A lysine in a helix of Dyadobacter alpha-amylase stands out at this binding site: the starting nanobody makes hydrogen bonds to both its side chain and its backbone, and lays a phenylalanine against it.

Target sequence, possibly a single domain of the enzyme: MDKTTNSTWPQADIKLTIREFLKVYQKNPLAMAKLQSLIESQPALKEGSHHWRPTSEDGREFTLQRPHTDNLPYILAWSQILDDREVLCAINLDQRKQAALYVTIDQAMYAQDEKLYRFLGPGQIPAELNIEDRNGKSVRLTIPPNTLVIYGKRSMLL

Starting nanobody: EVQLVESGGGLVQAGGSLRLSCAASGFDIDVSITYWYRQAPGKEREWVAAIIGEGFTNYADSVKGRFTISRDNSKNTVYLQMNSLKPEDTAVYYCNVFDLFSPSPKPDYWGQGTQVTVSS

A model of the two together, with the target as the first chain:
């Protein structure tokens, strides 16, 4: 059962959230250089269509991002999709708390027993993710504080 | 419709300066990612500079120290200040603006470009 809505946040709220995240994240020049390199090697990140991805803490109730406190969400999750290639992205704006939650992915493009692989993120988060049959298809992401994580199919790593 | 318009090119003598502009319409550059590329006749297009986030910048080695990328959000415009120009900087310059973090109308990835010609 898909409990996802197509409602979008006001664009200004989304931009404020991204701006606040980038204020801290860009202070890590190694992470920013890896992101730039990944963008250049993964056409889906530039040219793909953007899809907000519902999330769930318990794996049962999935919702799109909402303001967590005051005016800003702490978690944004989305995919970039180009043809049959999906790159799953998420940010955690929280300064202190790690997030671990289920994130939906494309319903149709994955073979049985296929996994997602870490393209970007610190080494302590999982290098590969099992795809689970929750709200269609989903993965359980671990997102450290002030962190961008990016996952995709192994075949897209070269 | 989303459009990118490069301007500011021209003919300049070696050692001179030019300031290129990339004006975006129908697309906000505020948290977007902007790359400048250039293409000389008979050569492949090459990356020149990038601006990401609130001011992270990076440059190709061939232009580092001479070129500066910047952005004015109130004018929805990205700039490339080019100083100490050399004949090998002669090329058509293109900007490419995209938004990784949120949905936006997709701009044409390549604008018309603006010609820079540096004479000796």

Every structure and binding effect described here is a computational prediction, not a measurement. Numbering runs sequentially along each chain, without an antibody scheme.

The lysine is target Lys46. The binder's CDR1 and CDR2 loops lie along the target's helices, while CDR3 also reaches its strands. Target residues are marked as such below; all others are the binder's.

## Variant 1

Asn58Gln in CDR2, with Leu100Gln and Pro103His in CDR3, is predicted to be severely damaging. Originally, Asn58 hydrogen-bonds to target Gln36, Leu100 rests against target Leu45 and Gln80, and Pro103 meets target His50 and Trp52. The variant has no reliable pose, and this result alone cannot divide the blame.

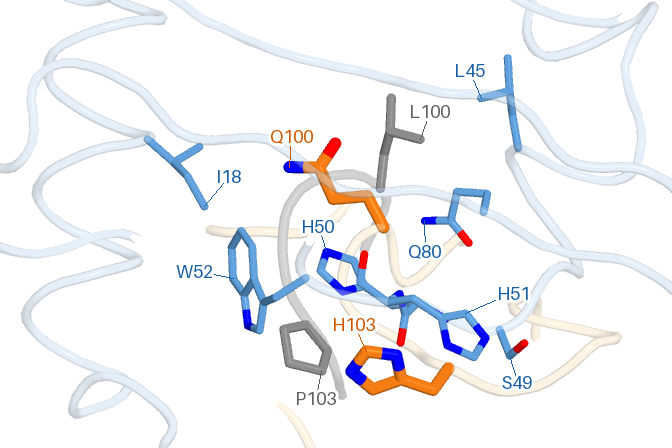
Leu100Gln and Pro103His overlaid on the earlier pose near target Leu45, His50, Trp52 and Gln80, with old side chains gray, new ones orange and target residues blue. These views use one predicted model apiece and draw its polar contacts as dashes; the description keeps to bonds found in a majority of the models.

## Variant 2

Pro103His alone is expected to reduce affinity sharply. Proline sits against the rings of target His50 and Trp52; with histidine, the binder cannot be placed with confidence. Proline restricts the backbone, so it may shape CDR3 as well as supplying a compact nonpolar surface.

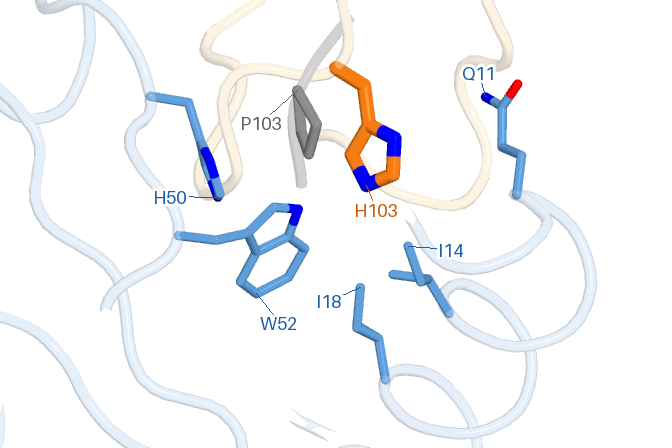
Pro103His overlaid on the earlier pose, beside target His50 and Trp52.

## Variant 3

The combination of Asp30Glu, Phe98Leu and Pro103Thr is inferior by the score. In CDR1, Glu30 loses the salt bridge to target Arg19, which Asp28 picks up. Leu98 preserves the packing against target Ile39 and Lys46, but Thr103 keeps none of proline's contacts. Position 103 is a plausible source of the loss, though it is not isolated here.

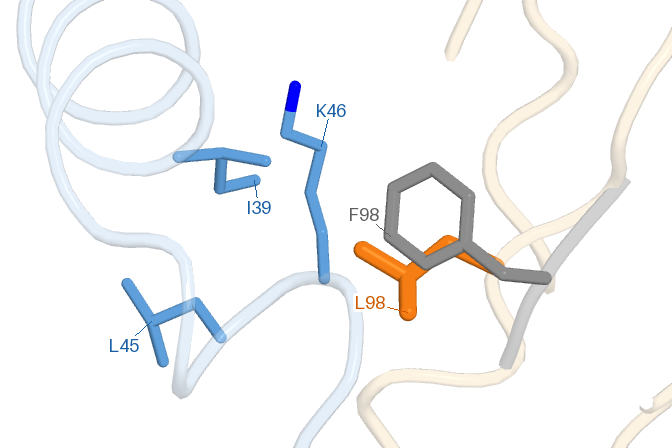
Phe98Leu with target Ile39, Leu45 and Lys46.

## Variant 4

By itself, Leu100Gln is predicted to destabilize the complex greatly. Leucine lies against target Leu45 and Gln80, with backbone hydrogen bonds to target Trp78 and Gln80. Glutamine yields no dependable pose, perhaps because its amide is costly to bury in this partly nonpolar setting.

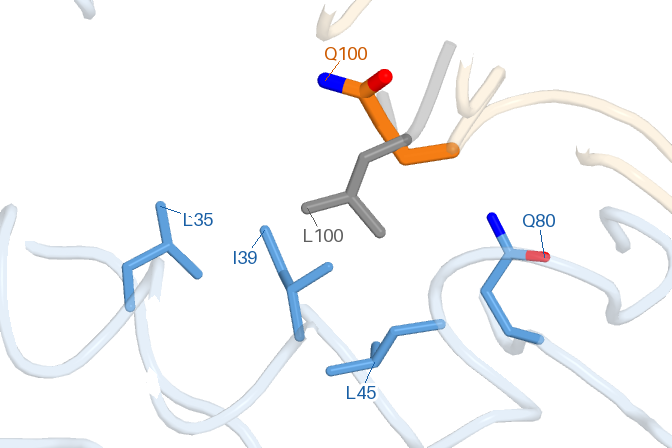
Leu100Gln overlaid on the earlier pose, among target Leu35, Ile39, Leu45 and Gln80.

## Variant 5

Together, Ile52His, Asn58Leu and Ser102Phe are predicted to be highly damaging. A polar ring replaces the isoleucine on target Met32, leucine cannot reproduce asparagine's hydrogen bond to target Gln36, and a bulky ring replaces a serine that only brushes the target. Any of these could matter, and the pose is too uncertain to tell.

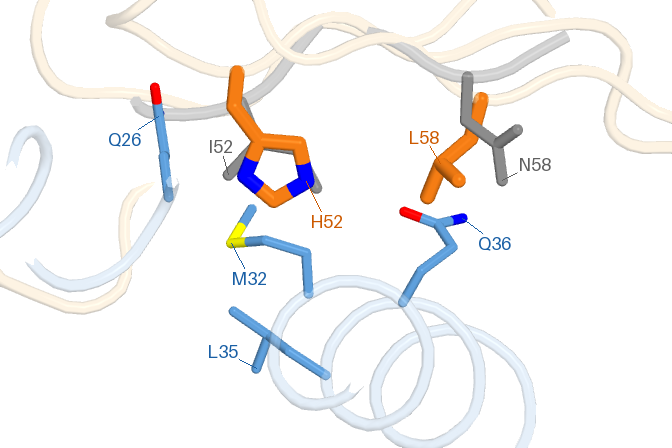
Ile52His and Asn58Leu near target Gln26, Met32, Leu35 and Gln36.

## Variant 6

Ile33Phe, in CDR1, is expected to reduce affinity. Isoleucine only grazes target Ile39, whereas the ring packs against target Met32, Leu35 and Ile39. However, Glu54 loses its backbone hydrogen bond to target Gln26, and Leu100 loses both its bond to target Trp78 and its packing on target Leu45. The local gain seems to cost fit elsewhere.

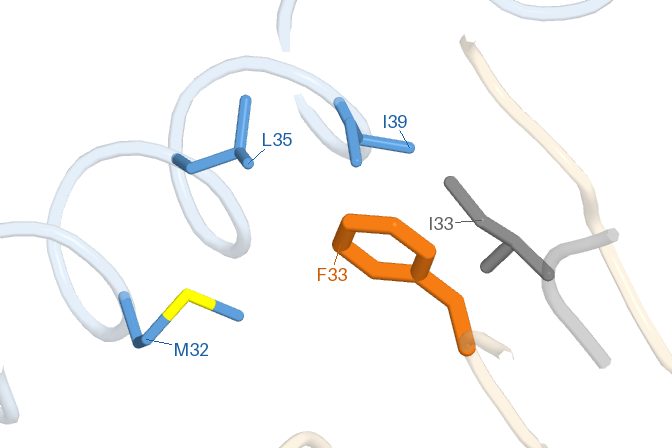
Ile33Phe with target Met32, Leu35 and Ile39.

## Variant 7

The CDR3 substitution Ser102Tyr is inferior by the score. Serine lightly touches target Ile14, Ile18, His50 and Trp52; tyrosine merely skims target His50. Hydrogen bonds from Glu54 to target Gln26 and from Lys106 to target Lys46 disappear, suggesting that the ring shifts the binder without finding a pocket.

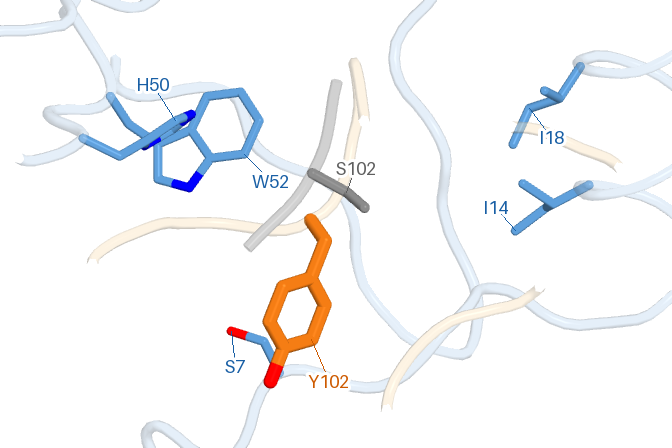
Ser102Tyr near target Ile14, Ile18, His50 and Trp52.

## Variant 8

Pro103Asn is predicted to destabilize the complex. Asparagine trades packing on target His50 and Trp52 for a hydrogen bond to that tryptophan, while Leu100 and Phe101 lose packing on target Leu45 and Leu22, respectively. As with histidine, a polar group apparently cannot replace proline's shape. The starting nanobody remains the best design so far.

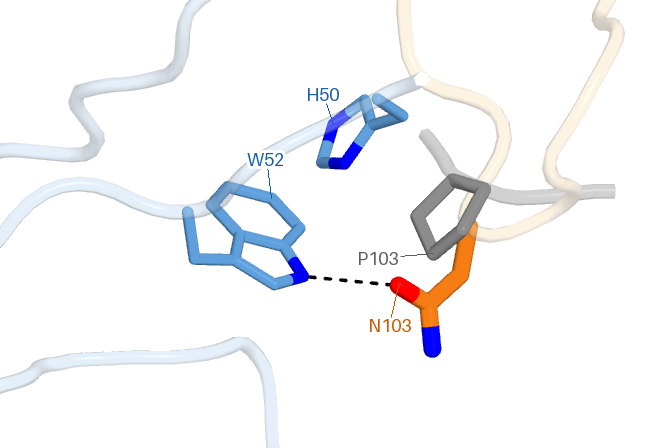
Pro103Asn beside target His50 and Trp52.

## Variant 9

Val31Tyr, Ile33Phe and Asp108Asn are jointly expected to enhance affinity, and all are carried forward. In CDR1, valine contacts target Lys15, Ile18 and Arg19, whereas tyrosine lies along target Arg19 and Lys23 and hydrogen-bonds to the latter. Phe33 meets target Leu35 and Ile39. In CDR3, Asn108 comes just within reach of target Lys46 and Glu47, where shedding a negative charge may ease repulsion from the glutamate. Since Ile33Phe loses alone, the gain appears to need one or both of its companions.

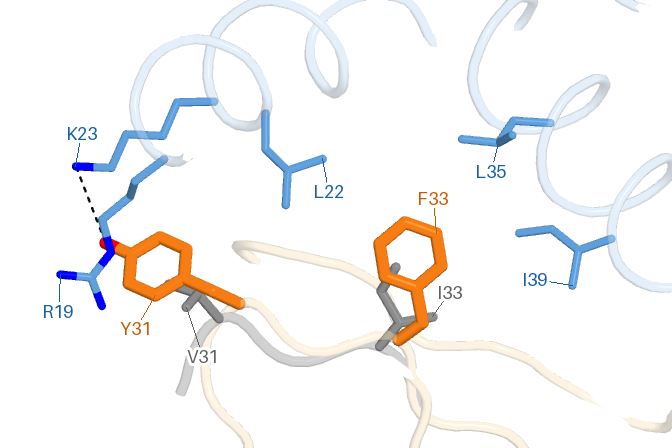
Val31Tyr and Ile33Phe near target Arg19, Lys23, Leu35 and Ile39, with the old binder overlaid on the new pose.

## Variant 10

In CDR2, Phe56Ile is predicted to be damaging relative to the new best design so far. Phenylalanine spans target Pro29, Met32 and Ala33, while isoleucine reaches only the methionine. Nearby Glu54 also loses contacts with target Lys23 and Gln26. A broad ring probably covers this helix better than a short, branched chain.

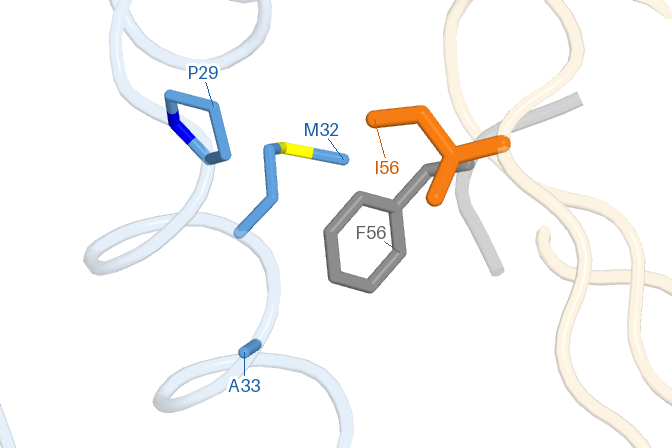
Phe56Ile with target Pro29, Met32 and Ala33.

## Variant 11

Combining Asp30Gln, Tyr31Trp and Phe101Tyr is expected to reduce affinity. Gln30 gives up a faint contact with target Arg19. Trp31 adds packing on target Leu22 but lacks the hydrogen bond to target Lys23. In CDR3, Tyr101 keeps target Ile18 and gains target Ile91, yet leaves target Phe21, Trp78 and Leu148. Its hydroxyl may suit this hydrophobic pocket poorly, although the effects cannot be separated.

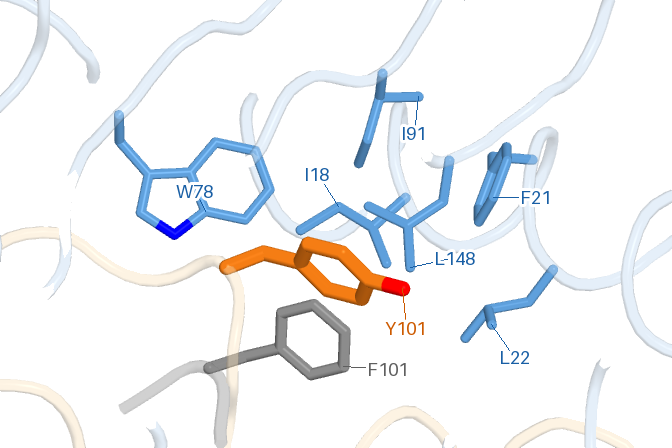
Phe101Tyr among target Ile18, Phe21, Trp78, Ile91 and Leu148.

## Variant 12

Leu100Thr, Ser104Val and Lys106Ile, all in CDR3, are inferior by the score. Threonine hydrogen-bonds to target Trp78 and Gln80, where leucine now makes only light contact. Against that, Val104 loses serine's slight touch on target His50, Ile106 loses lysine's packing on target Gln80, and Phe101 leaves target Ile18. The new bonds apparently fail to cover the losses.

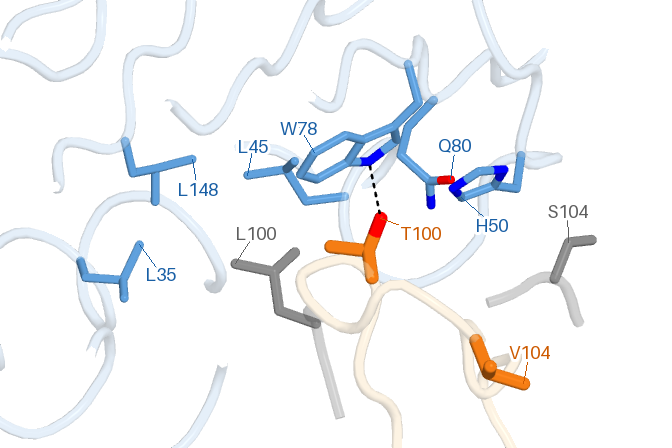
Leu100Thr and Ser104Val near target His50, Trp78 and Gln80.

## Variant 13

Ile52Phe is predicted to stabilize the complex and joins the best design so far. Isoleucine contacts target Met32 and Gln36; the ring instead spans target Leu22, Gln26 and Met32. Tyr31 gains target Leu22, and Phe33 gains target Met32 and Gln36. The aromatic residues of CDR1 and CDR2 seem to form a more continuous surface against the helices.

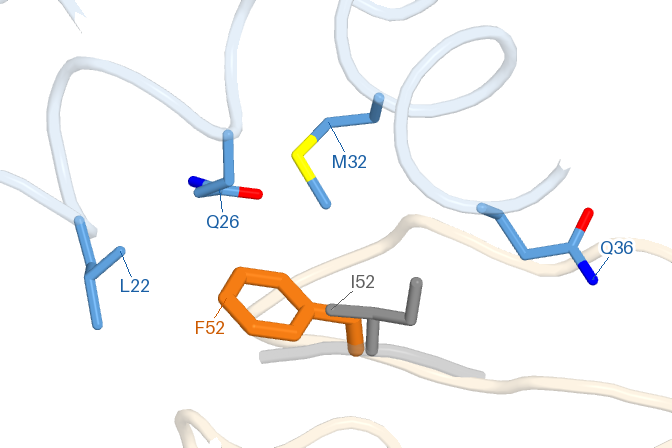
Ile52Phe with target Leu22, Gln26, Met32 and Gln36.

## Variant 14

Asp28His, Leu100Tyr and Phe101Asp are expected to reduce affinity drastically. Beforehand, Asp28 forms a salt bridge with target Arg19, Leu100 leans on target Trp78, and Phe101 occupies the hydrophobic pocket. Afterwards, no trustworthy pose emerges. Burying a carboxylate in that pocket is probably costly, but the other substitutions may contribute.

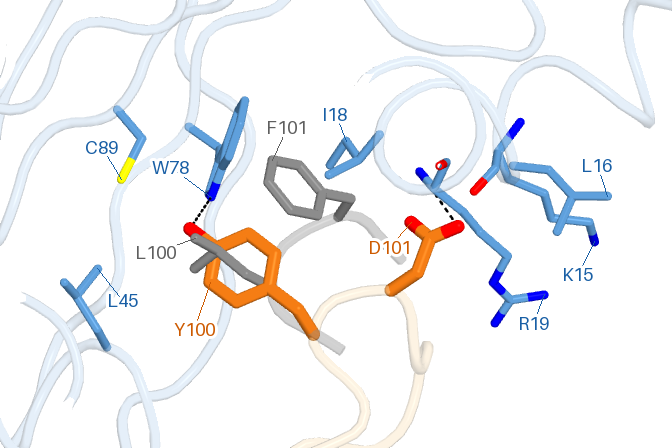
Phe101Asp and Leu100Tyr near target Ile18, Arg19, Leu45 and Trp78.

## Variant 15

Tyr35Ser, in CDR1, is predicted to be advantageous and is retained. Tyrosine rests against target Lys46, while serine has no lasting contact. Framework Tyr37 gains packing on target Glu40, and Ser104 on target His50. Removing bulk may let other residues settle closer to the target.

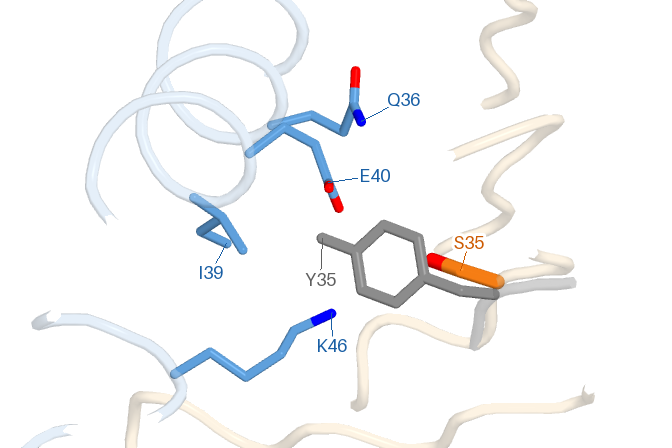
Tyr35Ser near target Gln36, Ile39, Glu40 and Lys46.

## Variant 16

Phe56Met is far inferior by the score. The ring covers target Met32, Ala33 and Gln36, whereas methionine shifts to target Gln26, Pro29 and Met32. Phe52 loses its packing on target Gln26, and Glu54 a hydrogen bond to it. Like isoleucine, methionine suggests that hydrophobicity without a flat ring is insufficient here, though the contacts do not fully explain so large a drop.

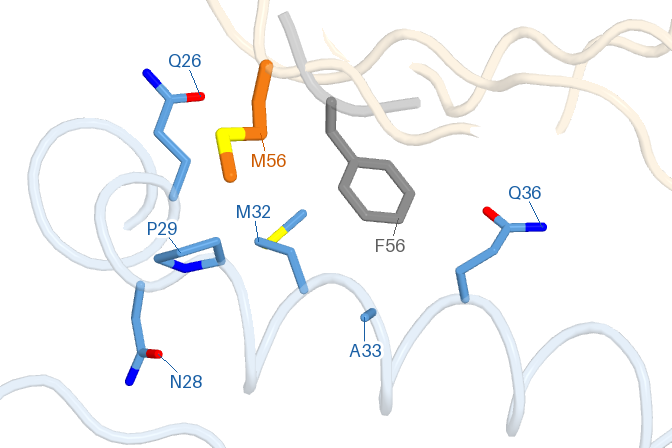
Phe56Met among target Gln26, Pro29, Met32, Ala33 and Gln36.

## Variant 17

Phe27Leu is predicted to be tolerated, with essentially no change, and is not adopted. Neither side chain at this CDR1 position holds a contact with the target. Elsewhere, Asn108 gains a hydrogen bond to target Glu47 as Ser104 loses its packing on target His50.

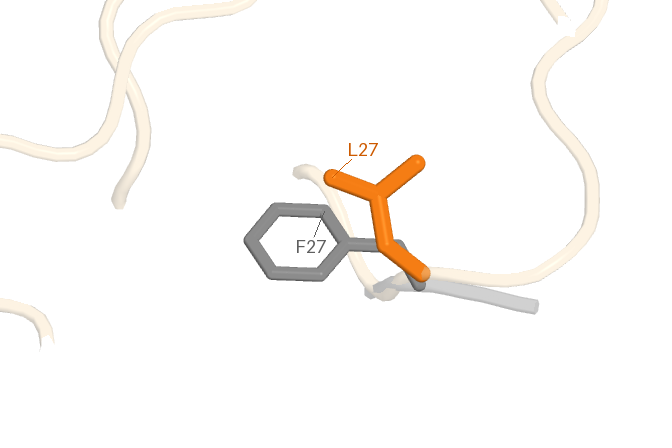
Phe27Leu, with no target residue near enough to draw.

## What the predictions favor

The best design overall is variant 15, which carries Val31Tyr, Ile33Phe, Tyr35Ser, Ile52Phe and Asp108Asn. It is far superior to the start by the score, and its interface is modelled with confidence.

Final nanobody: EVQLVESGGGLVQAGGSLRLSCAASGFDIDYSFTSWYRQAPGKEREWVAAIFGEGFTNYADSVKGRFTISRDNSKNTVYLQMNSLKPEDTAVYYCNVFDLFSPSPKPNYWGQGTQVTVSS

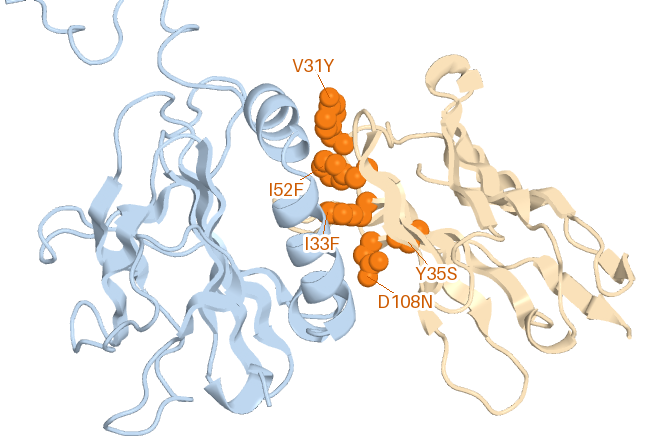
The whole final complex, with the target pale blue, the binder pale orange and side chains that differ from the start as orange spheres.

Against the target's helices, the predictions favor aromatic side chains: Tyr31 along target Arg19, Leu22 and Lys23, and Phe33, Phe52 and Phe56 around target Met32. Phe33 is part of an improvement only in combination, and beside these rings a small serine is preferred to tyrosine at position 35.

In CDR3, they favor nonpolar Leu100 on target Trp78, Phe101 among target Leu22, Leu35, Ile91 and Leu148, and proline at 103, which ends up against target Pro67. Target Lys46 is held by packing from Phe98 and hydrogen bonds from Tyr37, Asn96 and Asn108. Asp30, Glu54 and Asn58 provide polar partners for target Arg19, Gln26 and Gln36, respectively.

The predictions argue against replacing Pro103, removing the ring at 56 or adding one at 102. They also disfavor polar or charged side chains at 100 and 101, although the evidence at 101 comes only from combined substitutions.